Engineer: The target is an Archease domain-containing protein from Synergistales: MPWKELPHTADAGLEIEADSAEGLVLESAKALYSFMFGEFSDLKPDQEDTIKIESLDLLELFVSWLNELLYIYDVRERIFYPRDVSIDLQGMRLSVNGNLCIPPKPVRAIKAVTYGSAEITTKPTWRFRVYLDL

The starting nanobody, numbered sequentially like the target, is: QVQLVETGGGLVQPGGSLRLSCAASGFNILYSRMGWARQVPGKGLEWVSYITYKGHTYYQDSVKGRFTISRDNAKSTVYLQMNSLKPEDTAVYYCATRYYETDDSVSKLSWGQGTQVTVSS

Predicted structure:
């Protein structure tokens, strides 16, 4: 499994691993959606869309990426399913093409993806550890 | 045009308090994530605190329990109440916003000019 739920606390945690920065973007979205909706299949793509994010540093970039996905769910009543990732590690910019999809029935609600105690490392593989405010 | 203007910095003794304010304009604050970062001498920028558009707050470990972020959307203002200040809190504090430029899913990070906080005897 490229991600796991961290040990139980009052908040929930995710740890995601991938071979590349681009892979970590994709796998972190899958982890978030698996947490929110459980096992699901049969997503029907609707409208194409692009997410673009500027950030201060690598950790904030990934936390903001997940919070962007929550924003789309909370405000647009859709999930953004990523297809193509372009990441500029010098400029800390992320551009993701994908589709808006009708969300599955949620099994958990998330208030926010938090910066606190979050961690990202790149060796030996790309790993992102992050906590969710429920 | 996005503008963030910080006020409330200054010189304070260890154990003292300051309240920073950030007046925001040029974007829809209702859907923005507002925050404070600081530049400690000899270090790069680091995040201090965030407040989401839903009002949920987050703090780095070193300021938890001492700092409180809040927002007043009607006044387009974000605050950072800093209590029990320590010399290591000395930094330039920047207000920041993550906001949307258009109807698509493009968000940007924009910064204020900063306000100096100095904690010294």
């Amino acid at each position: 499994m490229p991600w796991k739920e961290l040990p139980h606390t009052a908040d929930a945690g995710l740890e995601i691993e991938a071979d590349s920065a681009e892979g970590l973007v994709l796998e972190s979205a899958k982890a978030l959606y698996s947490f929110m909706f459980g096992e699901f299949s049969d997503l029907k793509p609707d409208q194409e869309d692009t997410i673009k994010i500027e950030s201060l540093d690598l950790l904030e970039l990934f936390v903001s990426w997940l919070n962007e996905l929550l924003y789309i769910y909370d405000v647009r009543e859709r999930i953004f399913y990523p297809r193509d990732v372009s990441i500029d590690l010098q400029g800390m910019r992320l551009s993701v093409n994908g589709n808006l999809c009708i969300p599955p029935k949620p099994v958990r609600a998330i208030k926010a993806v938090t910066y606190g105690s979050a961690e990202i490392t790149t060796k030996p593989t790309w790993r992102f550890r992050v906590y969710l405010d429920l | 045009q996005v503008q963030l203007v910080e006020t409330g910095g200054g010189l304070v003794q260890p154990g003292g308090s300051l309240r920073l304010s950030c007046a925001a304009s040029g974007f829809n604050i209702l859907y923005s994530r507002m925050g404070w970062a600081r530049q400690v001498p000899g270090k790069g920028l680091e995040w201090v605190s965030y407040i989401t558009y839903k009002g949920h707050t987050y703090y780095q470990d070193s300021v938890k329990g001492r700092f409180t972020i809040s927002r007043d959307n009607a006044k387009s203002t974000v605050y950072l109440q800093m209590n029990s200040l320590k010399p290591e809190d000395t930094a330039v504090y920047y207000c920041a916003t993550r906001y949307y430029e258009t109807d698509d899913s493009v968000s940007k990070l924009s910064w204020g000019q900063g306000t100096q906080v100095t904690v010294s005897s």

Analyst: All structures and binding outcomes here are computed, not measured.

Engineer: If we adopt His56Ser in the binder's CDR2, is it worth keeping?

Analyst: Yes, predicted binding improves greatly, and it becomes the running best. Histidine rests against target Lys111, whereas serine hydrogen-bonds to target Asp133, suggesting a small hydroxyl suits this spot. Binder Tyr50 also gains a hydrogen bond to the backbone of target Tyr115, while binder Tyr53 leaves target Val75.

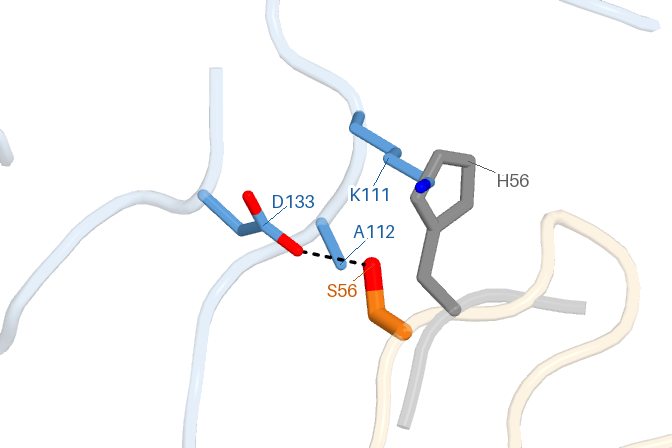
His56Ser, with the old side chain gray, the new one orange, and target Lys111, Ala112 and Asp133 blue. These views use one predicted model apiece and draw its polar contacts as dashes; some don't hold up in repeat predictions, and the text doesn't count them.

Engineer: If Ser105His in CDR3 is the only difference, does binding stay the same?

Analyst: No, it is predicted to decrease. Serine hydrogen-bonds to target Asp49 and Arg76 and touches Ile51. Histidine keeps only Asp49 as a partner, and binder Tyr100 loses its hydrogen bond to target Glu68.

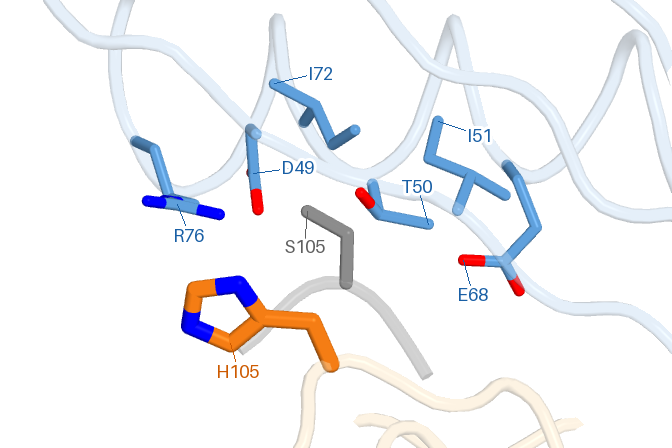
Ser105His beside target Asp49, Ile51 and Arg76.

Engineer: Do Ser105Tyr and Val106Leu together in CDR3 improve recognition?

Analyst: No, predicted recognition worsens sharply. The old pair meets target Asp49, Ile51, Lys52 and Arg76, but the edited binder cannot be placed reliably, so no new contacts explain the loss.

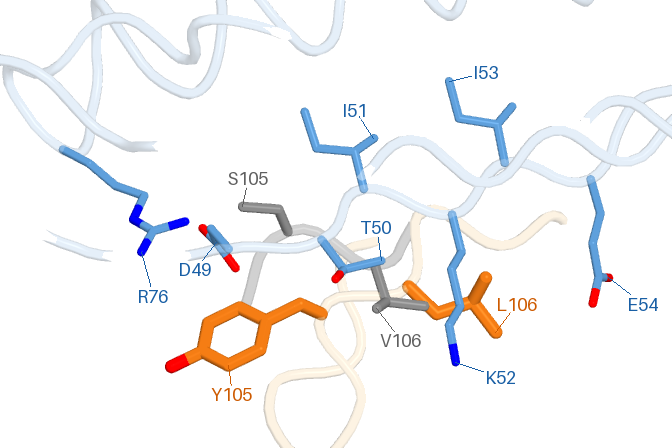
Ser105Tyr and Val106Leu near target Asp49, Ile51, Lys52 and Arg76.

Engineer: Does Ser107Val in CDR3 make a better binder?

Analyst: No, a worse one in the prediction. Both residues form a backbone hydrogen bond with target Lys52, and valine adds contact with target Glu68. A greasy branch may be a poor neighbour for that carboxylate.

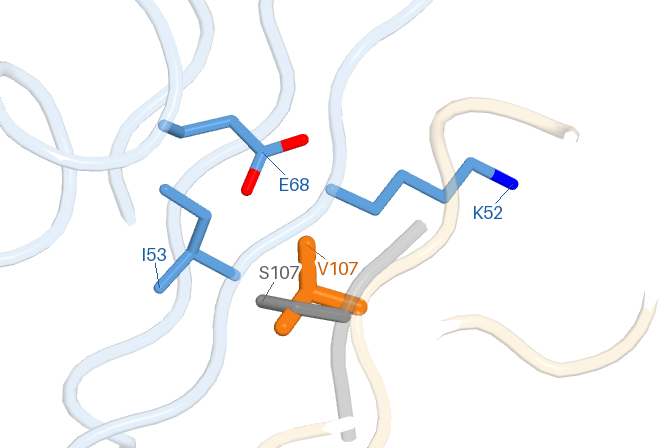
Ser107Val with target Lys52, Ile53 and Glu68.

Engineer: Is Tyr100His in CDR3 worth keeping?

Analyst: Yes, modelled binding improves, and it joins the running best. Either ring hydrogen-bonds to target Glu68 and lies against Glu68 and Tyr71. Binder Ser105 gains a backbone hydrogen bond with target Lys52, so the smaller ring may help the loop settle along that strand.

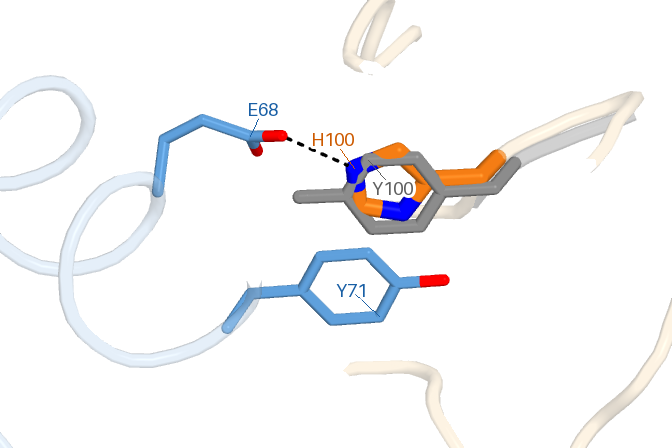
Tyr100His against target Glu68 and Tyr71.

Engineer: With only Arg98Tyr in CDR3, does binding remain the same?

Analyst: No, it is expected to fall. Arginine forms a salt bridge with target Glu60 and hydrogen-bonds to target Ser64 and the Glu54 backbone. Tyrosine instead leans on Glu60 and bonds to target Ser55, while binder Trp47 leaves Glu60. Binder Arg33 picks up Ser64, apparently too little to replace that network.

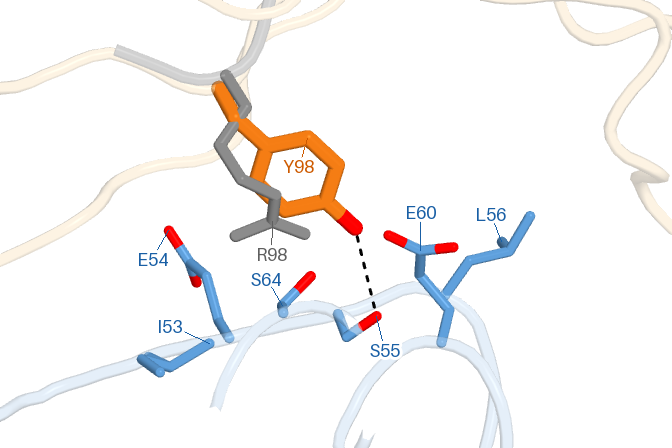
Arg98Tyr among target Glu54, Ser55, Glu60 and Ser64.

Engineer: Does Val106Leu alone improve recognition?

Analyst: No, computed recognition worsens. Both side chains rest on target Lys52, but binder Ser105 loses contact with target Ile51. Valine branches next to the backbone, which favors an extended shape that leucine may hold less well.

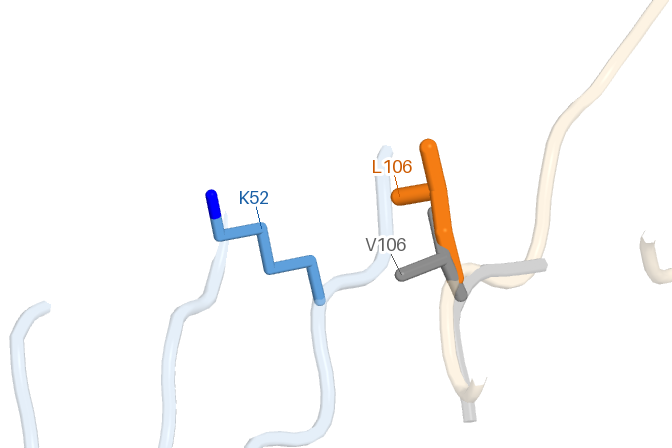
Val106Leu beside target Lys52.

Engineer: Does Arg98Pro make this a better binder?

Analyst: No, it is predicted to be far worse, with no dependable bound arrangement. Proline cannot supply arginine's bonds to target Glu54, Glu60 and Ser64, and it may also distort the loop.

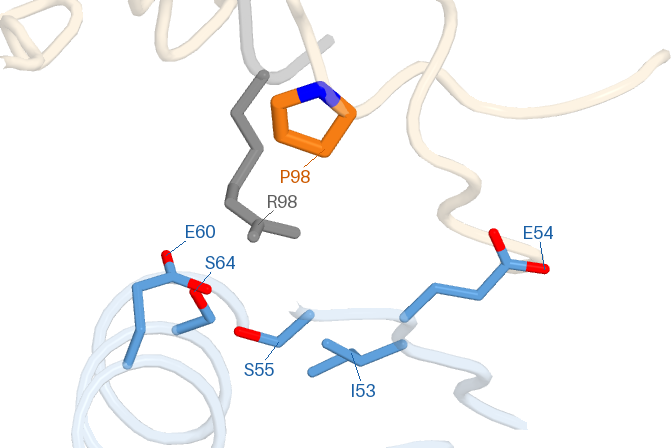
Arg98Pro near target Glu54, Glu60 and Ser64.

Engineer: Is Thr57Asn in CDR2 worth adopting?

Analyst: Not especially; predicted binding barely changes, so threonine stays. Neither residue has a lasting target contact. Binder Tyr50 loses its hydrogen bond to target Tyr115, seemingly at little cost.

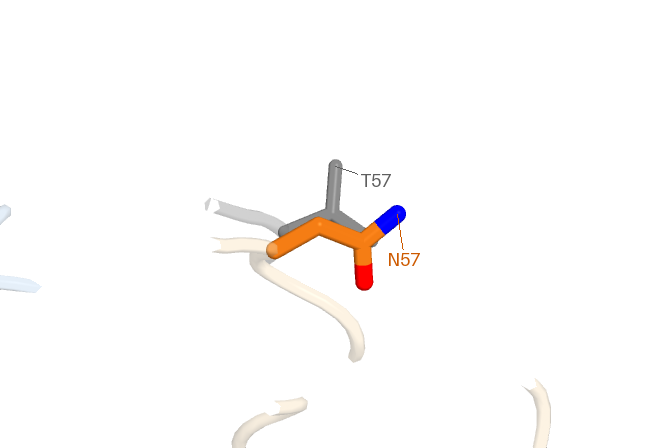
Thr57Asn, with no target residue near enough to draw.

Engineer: If Ser105His is the only difference from the present running best, does binding remain the same?

Analyst: Yes, about the same in the prediction, so serine stays. Histidine now preserves serine's contacts with target Asp49, Ile51, Lys52 and Arg76 and adds Ile72. Binder Ser107 and Leu109 gain contacts too, yet these extras bring no clear benefit.

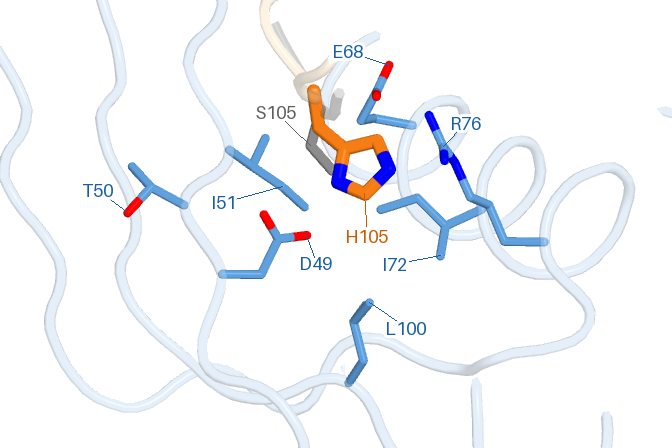
Ser105His among target Asp49, Ile51, Ile72 and Arg76.

Engineer: Does Ser107Arg confer improved recognition?

Analyst: No, modelled recognition is much worse. Arginine keeps the backbone bond with target Lys52, adds another with Glu54 and forms a salt bridge with target Glu68. However, it sits near the positive target Arg76, and binder His100 and Ser105 lose contacts. Repulsion and crowding probably outweigh the gains.

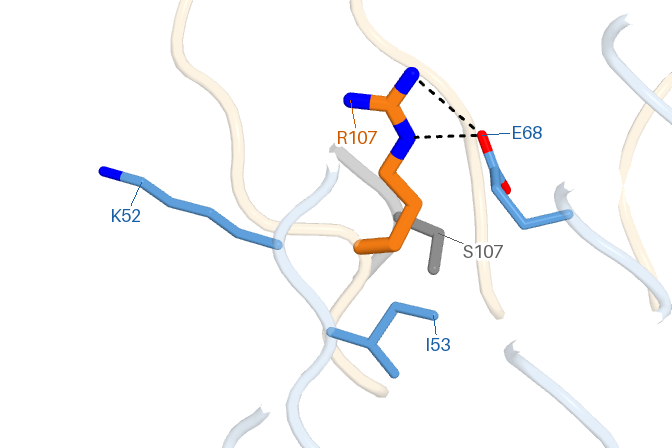
Ser107Arg with target Lys52, Ile53 and Glu68.

Engineer: Does Tyr50Ile in CDR2 make a better binder?

Analyst: No, a worse one, as computed. Isoleucine still touches target Tyr115 but cannot hydrogen-bond to its backbone, and binder His100 loses packing against target Glu68. Since the Thr57Asn step sheds the same bond cheaply, the aromatic ring may be the greater loss.

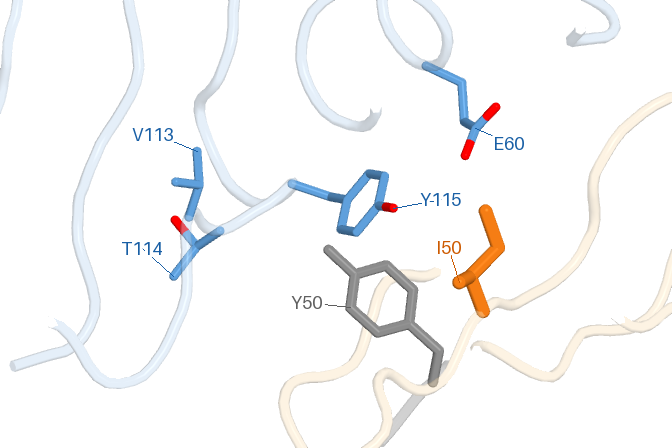
Tyr50Ile near target Glu60 and Tyr115.

Engineer: Are Ser105Asn and Leu109Arg, both in CDR3, worth keeping?

Analyst: No, predicted binding declines steeply. Beforehand, serine bonds to target Asp49, Lys52 and Arg76, while leucine only grazes target Glu54 and Leu56. Afterwards the binder's placement is uncertain, and neither edit can be singled out.

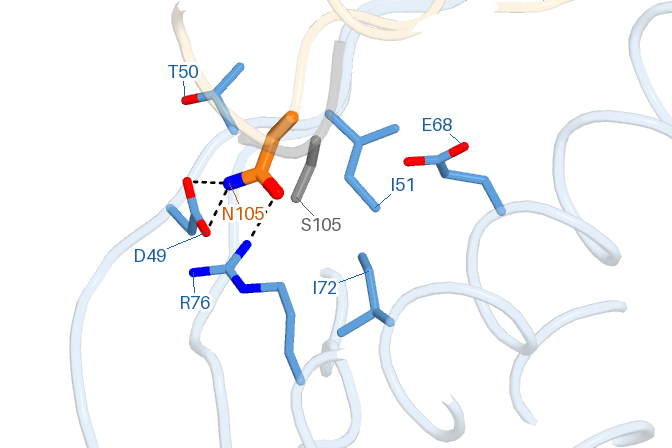
Ser105Asn near target Asp49, Ile51 and Arg76.

Engineer: With Tyr31His in CDR1 and Val106Ile in CDR3, does binding stay the same?

Analyst: No, it is predicted to increase, and both enter the running best. Binder position 31 still touches target Val75, and position 106 still touches target Lys52. Binder Tyr50 loses its hydrogen bond and Ser105 its steady contacts, so the contacts don't explain the gain. Isoleucine, unlike leucine, retains valine's branching, but neither edit can take the credit alone.

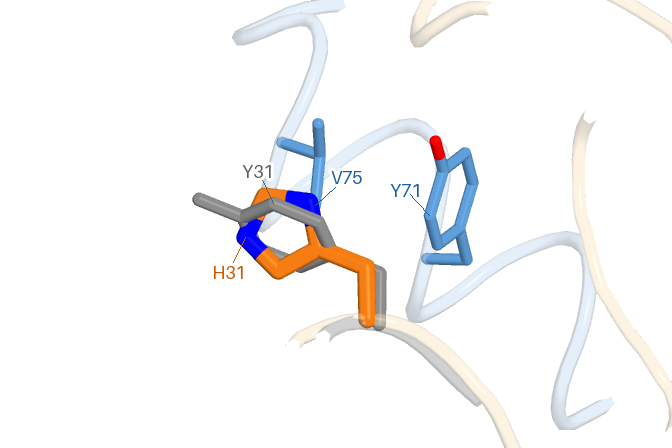
Tyr31His beside target Tyr71 and Val75.

Engineer: Do Arg98Lys and Ser105His together improve recognition?

Analyst: No, predicted recognition worsens. Lysine keeps arginine's links to target Glu54, Glu60 and Ser64 and adds Ser55. Histidine engages target Asp49, Ile51, Lys52, Ile72, Arg76 and Leu100, where serine now holds nothing steadily. These richer contacts leave the decline unexplained, and either edit could be responsible.

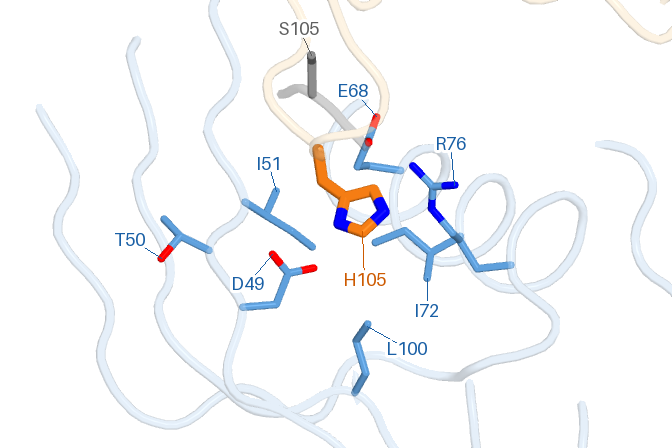
Ser105His near target Asp49, Ile72 and Arg76, with the old binder overlaid on the new pose.

Engineer: Do His31Leu and Tyr50Asn make a better binder?

Analyst: No, a far worse one in the prediction. Leucine keeps histidine's contact with target Val75, but asparagine gives up target Tyr115 and merely brushes Glu60. Binder Tyr58 and His100 also lose packing against target Gly116 and Glu68, respectively. Losing the ring at position 50 is a plausible cause, though this step doesn't isolate it.

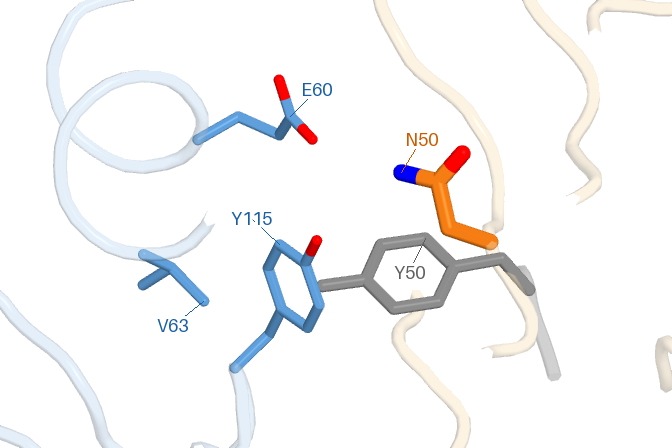
Tyr50Asn with target Glu60, Val63 and Tyr115.

Engineer: Are Tyr58Trp in CDR2 and Ser105His worth adopting together?

Analyst: No, computed binding drops sharply. Tryptophan covers target Tyr115 and Gly116 as tyrosine does, and histidine again adds bonds to target Asp49, Lys52 and Arg76. Binder His31 shifts from target Val75 to Tyr71. Nothing here clearly accounts for so large a loss.

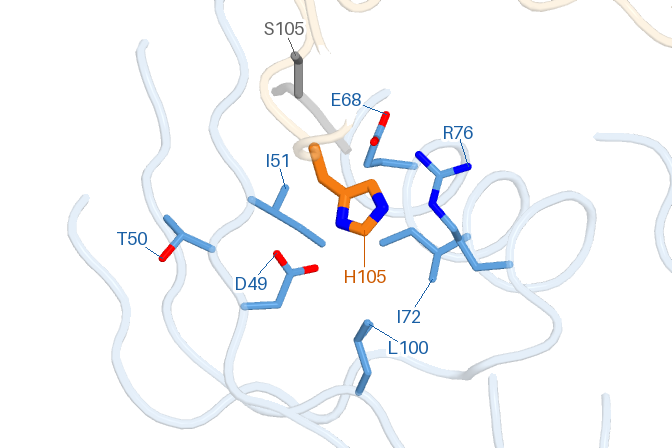
Ser105His near target Asp49, Ile51 and Arg76, with the old binder superimposed on the new pose.

Engineer: If Tyr58Trp is the only difference, does binding remain the same?

Analyst: No, it is expected to decrease. Tryptophan keeps target Tyr115 but loses Gly116, although binder Tyr50, Lys54 and Ser56 gain contacts. The larger ring may fit this target loop less well. The decline is smaller than in the paired step, suggesting Ser105His adds to the harm there.

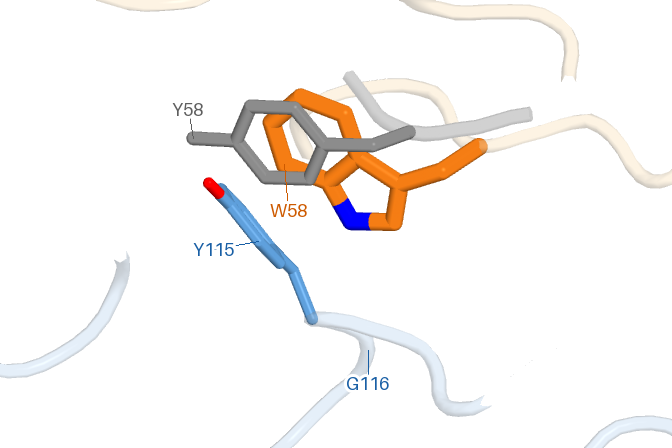
Tyr58Trp against target Tyr115 and Gly116.

Engineer: Which design is best overall?

Analyst: The one carrying Tyr31His, His56Ser, Tyr100His and Val106Ile. It is predicted to bind far better than the start, with a confidently modelled interface: QVQLVETGGGLVQPGGSLRLSCAASGFNILHSRMGWARQVPGKGLEWVSYITYKGSTYYQDSVKGRFTISRDNAKSTVYLQMNSLKPEDTAVYYCATRYHETDDSISKLSWGQGTQVTVSS

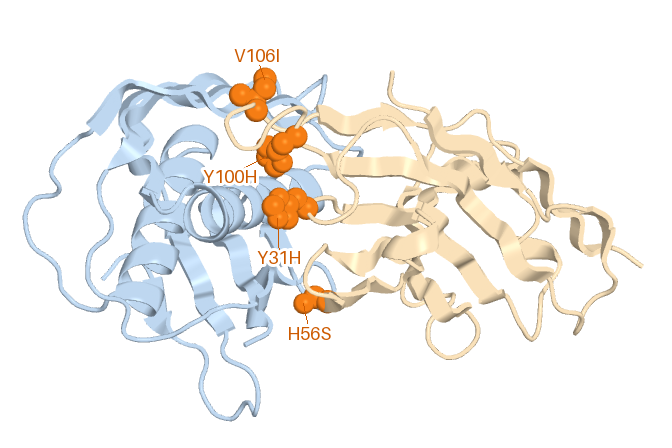
The whole final complex, with the target pale blue, the binder pale orange and the changed side chains as orange spheres.

Engineer: What does this target want from a binder?

Analyst: The predictions favor positive or hydrogen-bonding partners for its acidic residues: binder Arg33 and Arg98 at target Glu60, binder Lys54 at target Asp74, binder His100 at target Glu68, and the small binder Ser56 at target Asp133.

They also favor binder tyrosines at 50 and 58 against target Tyr115, and binder His31 together with Ile106, touching target Val75 and Lys52. Binder Leu45, Trp47 and Trp111 surround target Leu56, and binder Tyr53 lies on target Tyr71 and Val75, though no step tests these.

In the binder, the predictions disfavor replacing Arg98, removing the ring at 50, enlarging it at 58, leucine at 106, and valine or arginine at 107. No design with a larger residue at 105 comes out ahead, even when it makes more contacts.